# Fitting a helical minibinder to ribonuclease HII

The site on ribonuclease HII from Bacillota posed a problem of mixed chemistry. Aliphatic side chains and prolines lay among charged residues, amides and exposed loop backbone, and any polar group that a binder covered would have to give up some of its water.

The target sequence: MDWLTYEHALYAQGFGTVCGVDEAGRGPLAGPVFAAAVILPRGVMIEGVNDSKKLSEKRREILFDRIRDQALACAVASADEREIAEYNILGASLLAMRRAVSSLQIPAQAALVDGNRDPLLTIPSTCVVRGDARCACIAAASILAKVSRDRYMLELDAKYPQYGFAKHKGYPTRAHYEAILRYGPCPAHRLYFLRNLEEKRKQYAGA

The starting design, a minibinder of 74 residues: MLSPRVIEAFMESVYGNGDPRIRAQIAARLMRKLARRGQVTEREGREFFRELVRVREYRDLRRLLRRLLRVLAR

All structures and outcomes described here were computed, and none was measured.

In the starting model, the binder's first helix lay against target P41, R42 and the stretch from Q70 to L72. Its second helix reached target D69, L72 and the loop from Q105 to Q109. Each variant carried one edit to the working design, meaning the best design up to that point, and was compared with it.

## The second helix at target L72 and I106

The binder was first altered by I26N, and its predicted grip on the target was greatly loosened. Binder I26 had rested against target L72 and I106, whereas the asparagine variant could not be placed reliably on the target. I inferred that a small amide was a poor substitute for a hydrocarbon between these aliphatic side chains. I26 was kept.

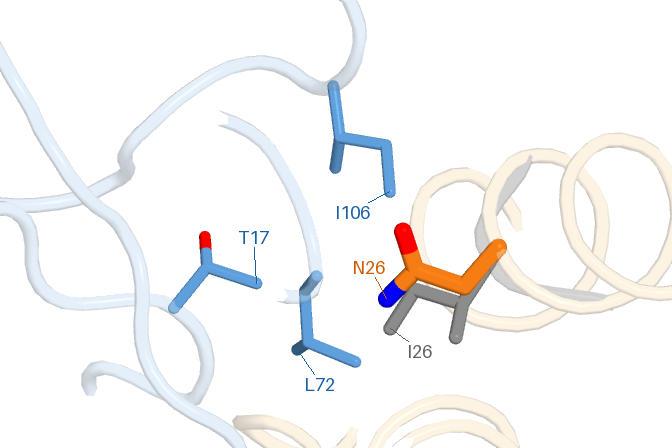
I26N laid onto the earlier design's pose, with the old side chain in gray, the new one in orange and target T17, L72 and I106 in blue. Only one of the repeated predictions is pictured each time, with dashes for its possible hydrogen bonds; only those that persist from model to model count as bonds in the text.

For the R29T variant, predicted affinity rose sharply. Binder R29 had hydrogen-bonded to the backbone of target L72 and leaned on Q105 and I106, while threonine only grazed L72 and I106. Elsewhere, binder L2 now met target D69 and binder F10 met target Q70, although binder Q25 left target P107. Removing the long, charged side chain may have let the helices settle more comfortably, at the price of a hydrogen bond. This variant became the working design.

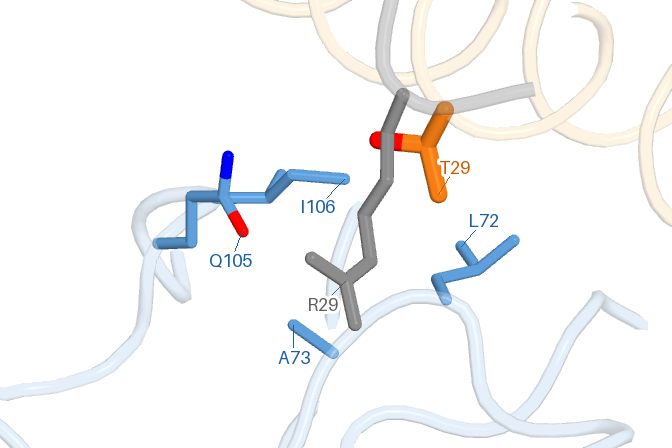
R29T beside target L72, A73, Q105 and I106.

With Q25L, the modelled hold on the target was essentially unchanged. Glutamine and leucine both lay against target I106, so the greasier side chain found no new partner, and Q25 stayed.

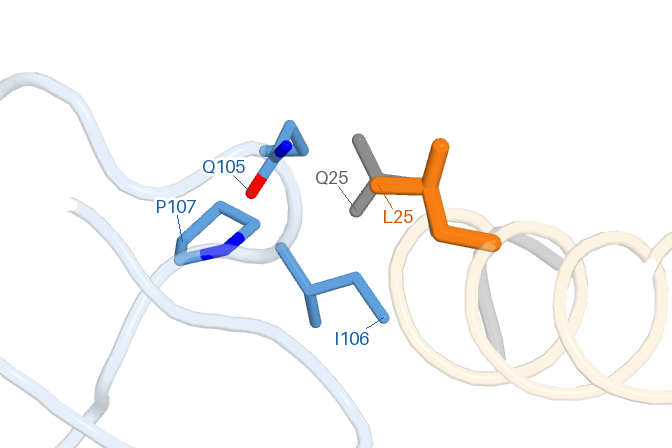
Q25L with target Q105, I106 and P107.

## The amino terminus and the aliphatic patch

The edit L2E left the predicted grip about as it was. In the binder's amino-terminal loop, L2 had touched target D69, and glutamate put a like charge near that aspartate. A chain end can probably move enough to ease such repulsion. The edit was not carried forward.

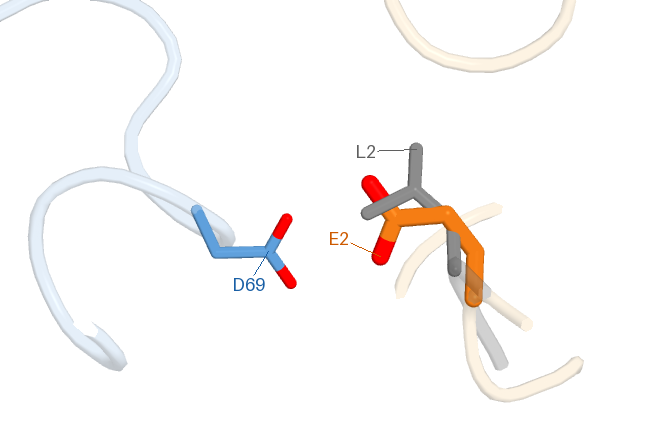
L2E near target D69.

For I26L, back on the second helix, computed affinity fell. Leucine still contacted target L72 and I106, but binder F10 lost its contact with target Q70. Taken with the asparagine result, this suggested that the position depended on isoleucine's β-branched shape as well as its hydrophobicity. The working design retained I26.

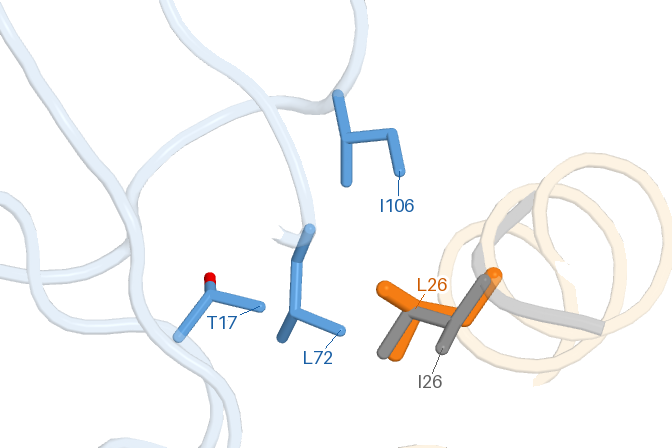
I26L among target T17, L72 and I106.

## The first helix, the following loop and the target surface around P41

With A9D, the predicted hold loosened greatly. Binder A9 had sat on target P41, and aspartate reached V44 as well. Binder Q25 regained target P107, but binder F10 came away from target P41 and Q70, and the backbone of binder G16 lost its hydrogen bond to target R42. The larger, charged group probably disturbed the seating of the helix, and it was not kept.

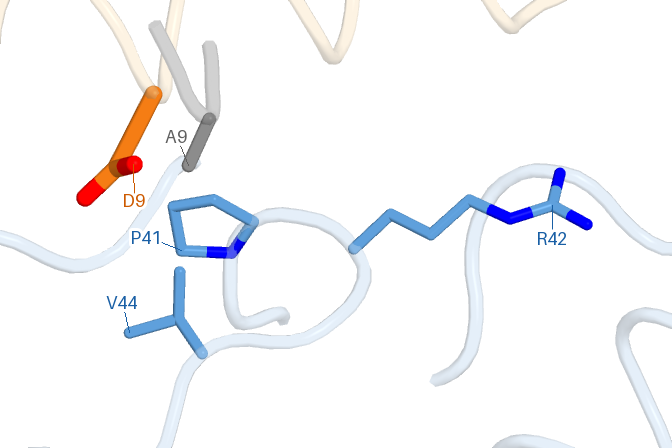
A9D facing target P41, R42 and V44.

The binder was next altered by V6M, which kept its modelled grip much the same. Valine had touched target Q70, and methionine extended to P41 and V44 too, while binder L2 parted from target D69. The broader contact brought no net benefit, so V6 remained.

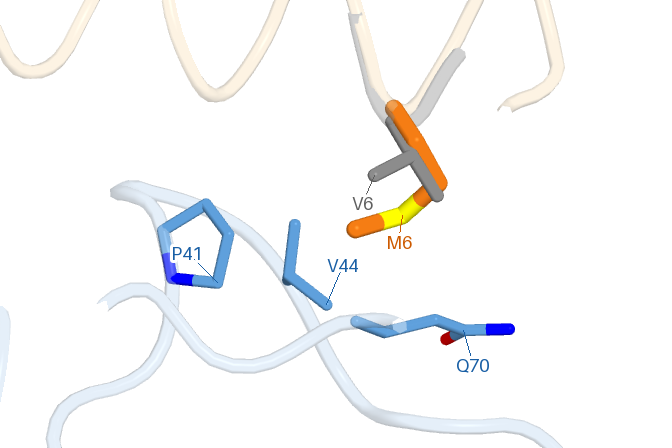
V6M with target P41, V44 and Q70.

For the N17E variant, expected affinity dropped. In the loop between the binder's first two helices, N17 had lain against target G16 and hydrogen-bonded to target Q109. Glutamate preserved the bond but gave up the glycine contact, and binder L2 again left target D69. The shorter, neutral amide seemed to fit this corner better, and it stayed.

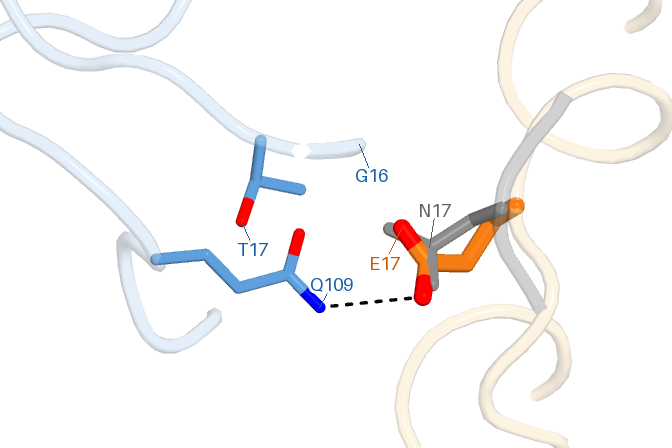
N17E beside target G16, T17 and Q109.

With S13L, the computed hold became far weaker. On the first helix, binder S13 had hydrogen-bonded to the backbone of target R42 while nestling against R42 and L72. The leucine variant yielded no trustworthy bound arrangement. Leucine is bulkier and has no hydroxyl to offer the backbone, and either difference could have mattered. The edit was dropped.

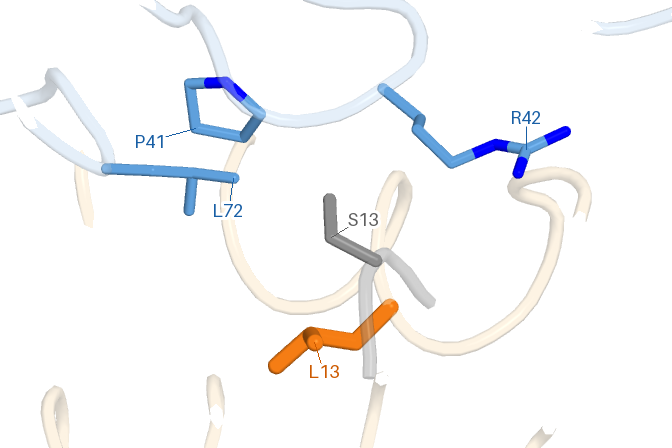
S13L superimposed on the earlier design's pose, with target P41, R42 and L72.

The edit A9E loosened the predicted grip severely. Like aspartate, glutamate touched target V44 in addition to alanine's partner, P41, and the bond from the backbone of binder G16 to target R42 disappeared. So did the contact of binder L2 with target D69. A longer arm for the carboxylate apparently solved nothing, and the working design stood.

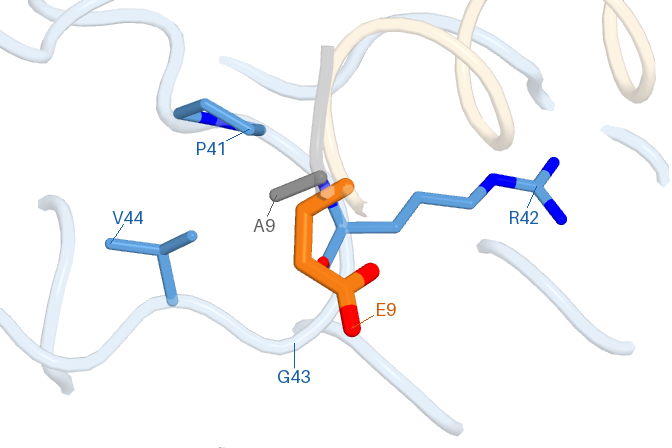
A9E against target P41, R42, G43 and V44.

For the A9G variant, predicted affinity rose. Alanine's contact with target P41 gave way to a hydrogen bond between the backbones of binder G9 and target R42, while binder L2 lost touch with target D69. Glycine usually costs a helix some stability, but removing the methyl group seemed to let the main chains approach more closely. A shortage of room would also explain why the acidic side chains fared badly. A9G joined R29T in the working design.

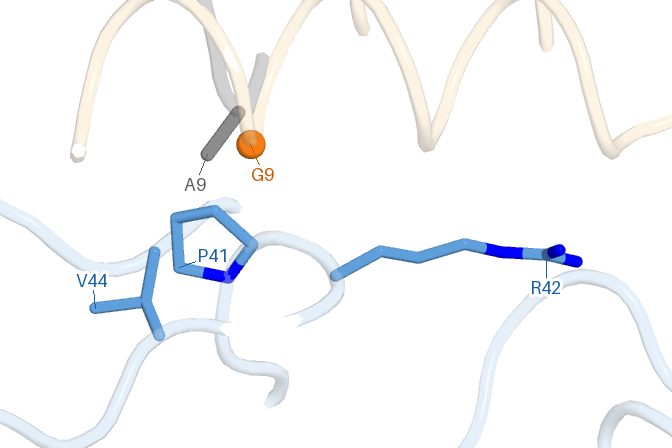
A9G with target P41, R42 and V44.

## The second helix near target Q109

With I22Q, the modelled hold was about the same. Binder I22 had rested on target P107 and Q109. Glutamine stayed against Q109 and hydrogen-bonded to it, to target T17 and to the backbone of P107. Those bonds may only have repaid the cost of taking the polar groups out of water. I22 was retained.

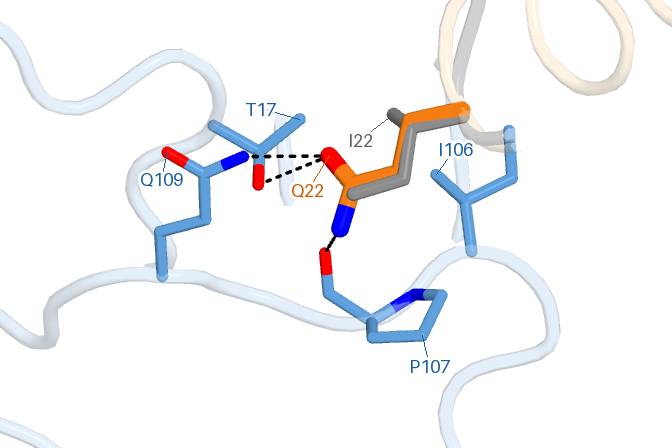
I22Q among target T17, I106, P107 and Q109.

## Around target R42

Altering the binder by E12S made little difference to its predicted grip. Glutamate and serine each merely brushed target R42, so the negative charge had probably contributed little. The working design kept E12.

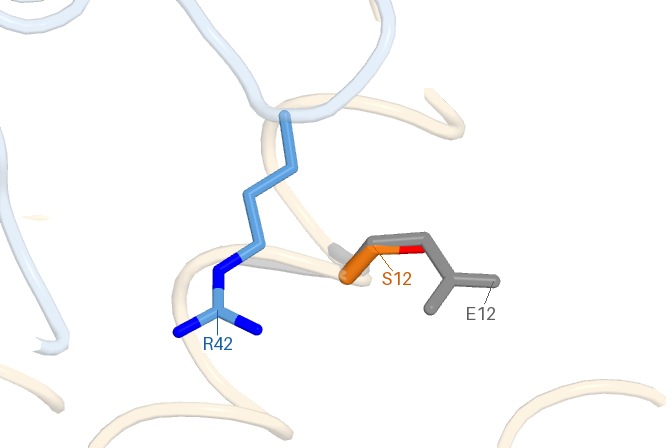
E12S near target R42.

For the G16Y variant, computed affinity stayed roughly level. The backbone hydrogen bond from binder G16 to target R42 was replaced by tyrosine lying against that arginine. Binder E12 also settled against R42, while binder N17 left target G16. Gains and losses appeared to cancel, and the edit was not adopted.

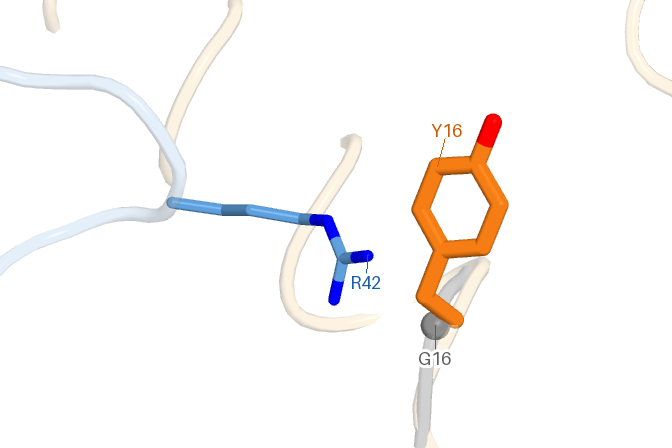
G16Y beside target R42.

With S13D, the predicted hold loosened. Aspartate preserved serine's bond to the backbone of target R42 and its contact with target L72, and it added packing against P41 and R42 and a salt bridge to R42. Binder E12 met R42 too, but binder G16 lost its backbone bond to that residue and binder Q25 left target I106. As with leucine, I suspected crowding, perhaps softened here by the polar interactions. S13 stayed.

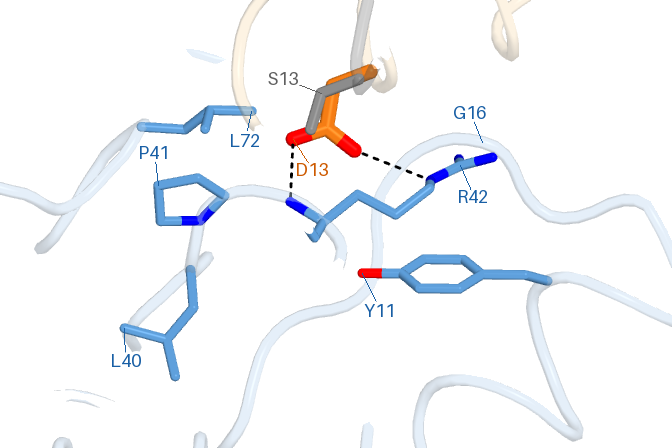
S13D with target Y11, G16, L40, P41, R42 and L72.

The binder was altered by G9Y, and its expected grip was greatly weakened. Tyrosine lay on target P41 and V44, but glycine's main-chain bond to target R42 was gone. Since a neutral side chain had now fared badly alongside the acidic ones, bulk was the simplest common explanation. G9 was kept.

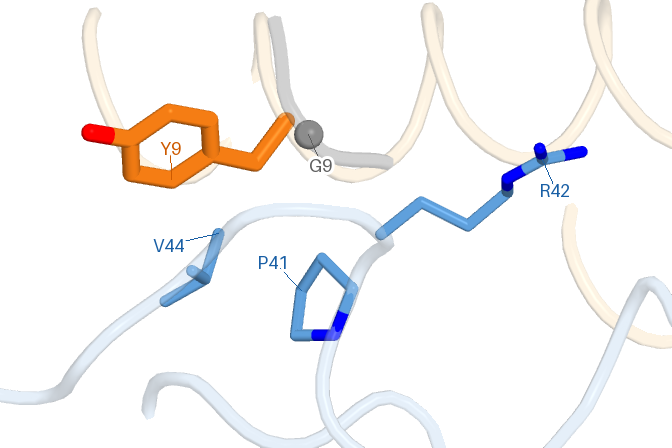
G9Y facing target P41, R42 and V44.

## The interface as a whole

The best design overall carried R29T and A9G. Its interface was modelled with confidence, and it was predicted to bind far better than the start.

Its sequence: MLSPRVIEGFMESVYGNGDPRIRAQIAATLMRKLARRGQVTEREGREFFRELVRVREYRDLRRLLRRLLRVLAR

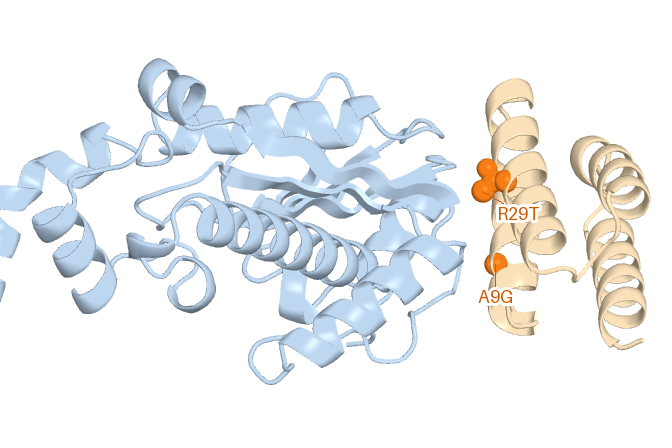
The whole final complex, with the target in pale blue, the binder in pale orange and the side chains that differ from the start as orange spheres.

Along the target's P41–V44 loop, the predictions favored a close approach by small binder residues: glycine at position 9 and serine at 13, both bonded to the backbone of target R42. Against target L72 and I106 they favored isoleucine at binder position 26, with compact threonine in place of arginine at 29. At binder position 17, asparagine suited target G16 and Q109 better than glutamate did.

Binder F10 also rested on target P41, A71 and L72, and binder R37 formed a salt bridge with target D69. Binder R5 bonded to the target backbone at G43, and binder K33 did so at R68 and D69. None of these positions was varied, so their importance remained untested. Binder positions 2, 6, 12, 16, 22 and 25 each tolerated the one replacement tried.

The predictions argued against bulky or acidic side chains at binder positions 9 and 13, even when they added contacts, and against a polar or differently branched residue at 26.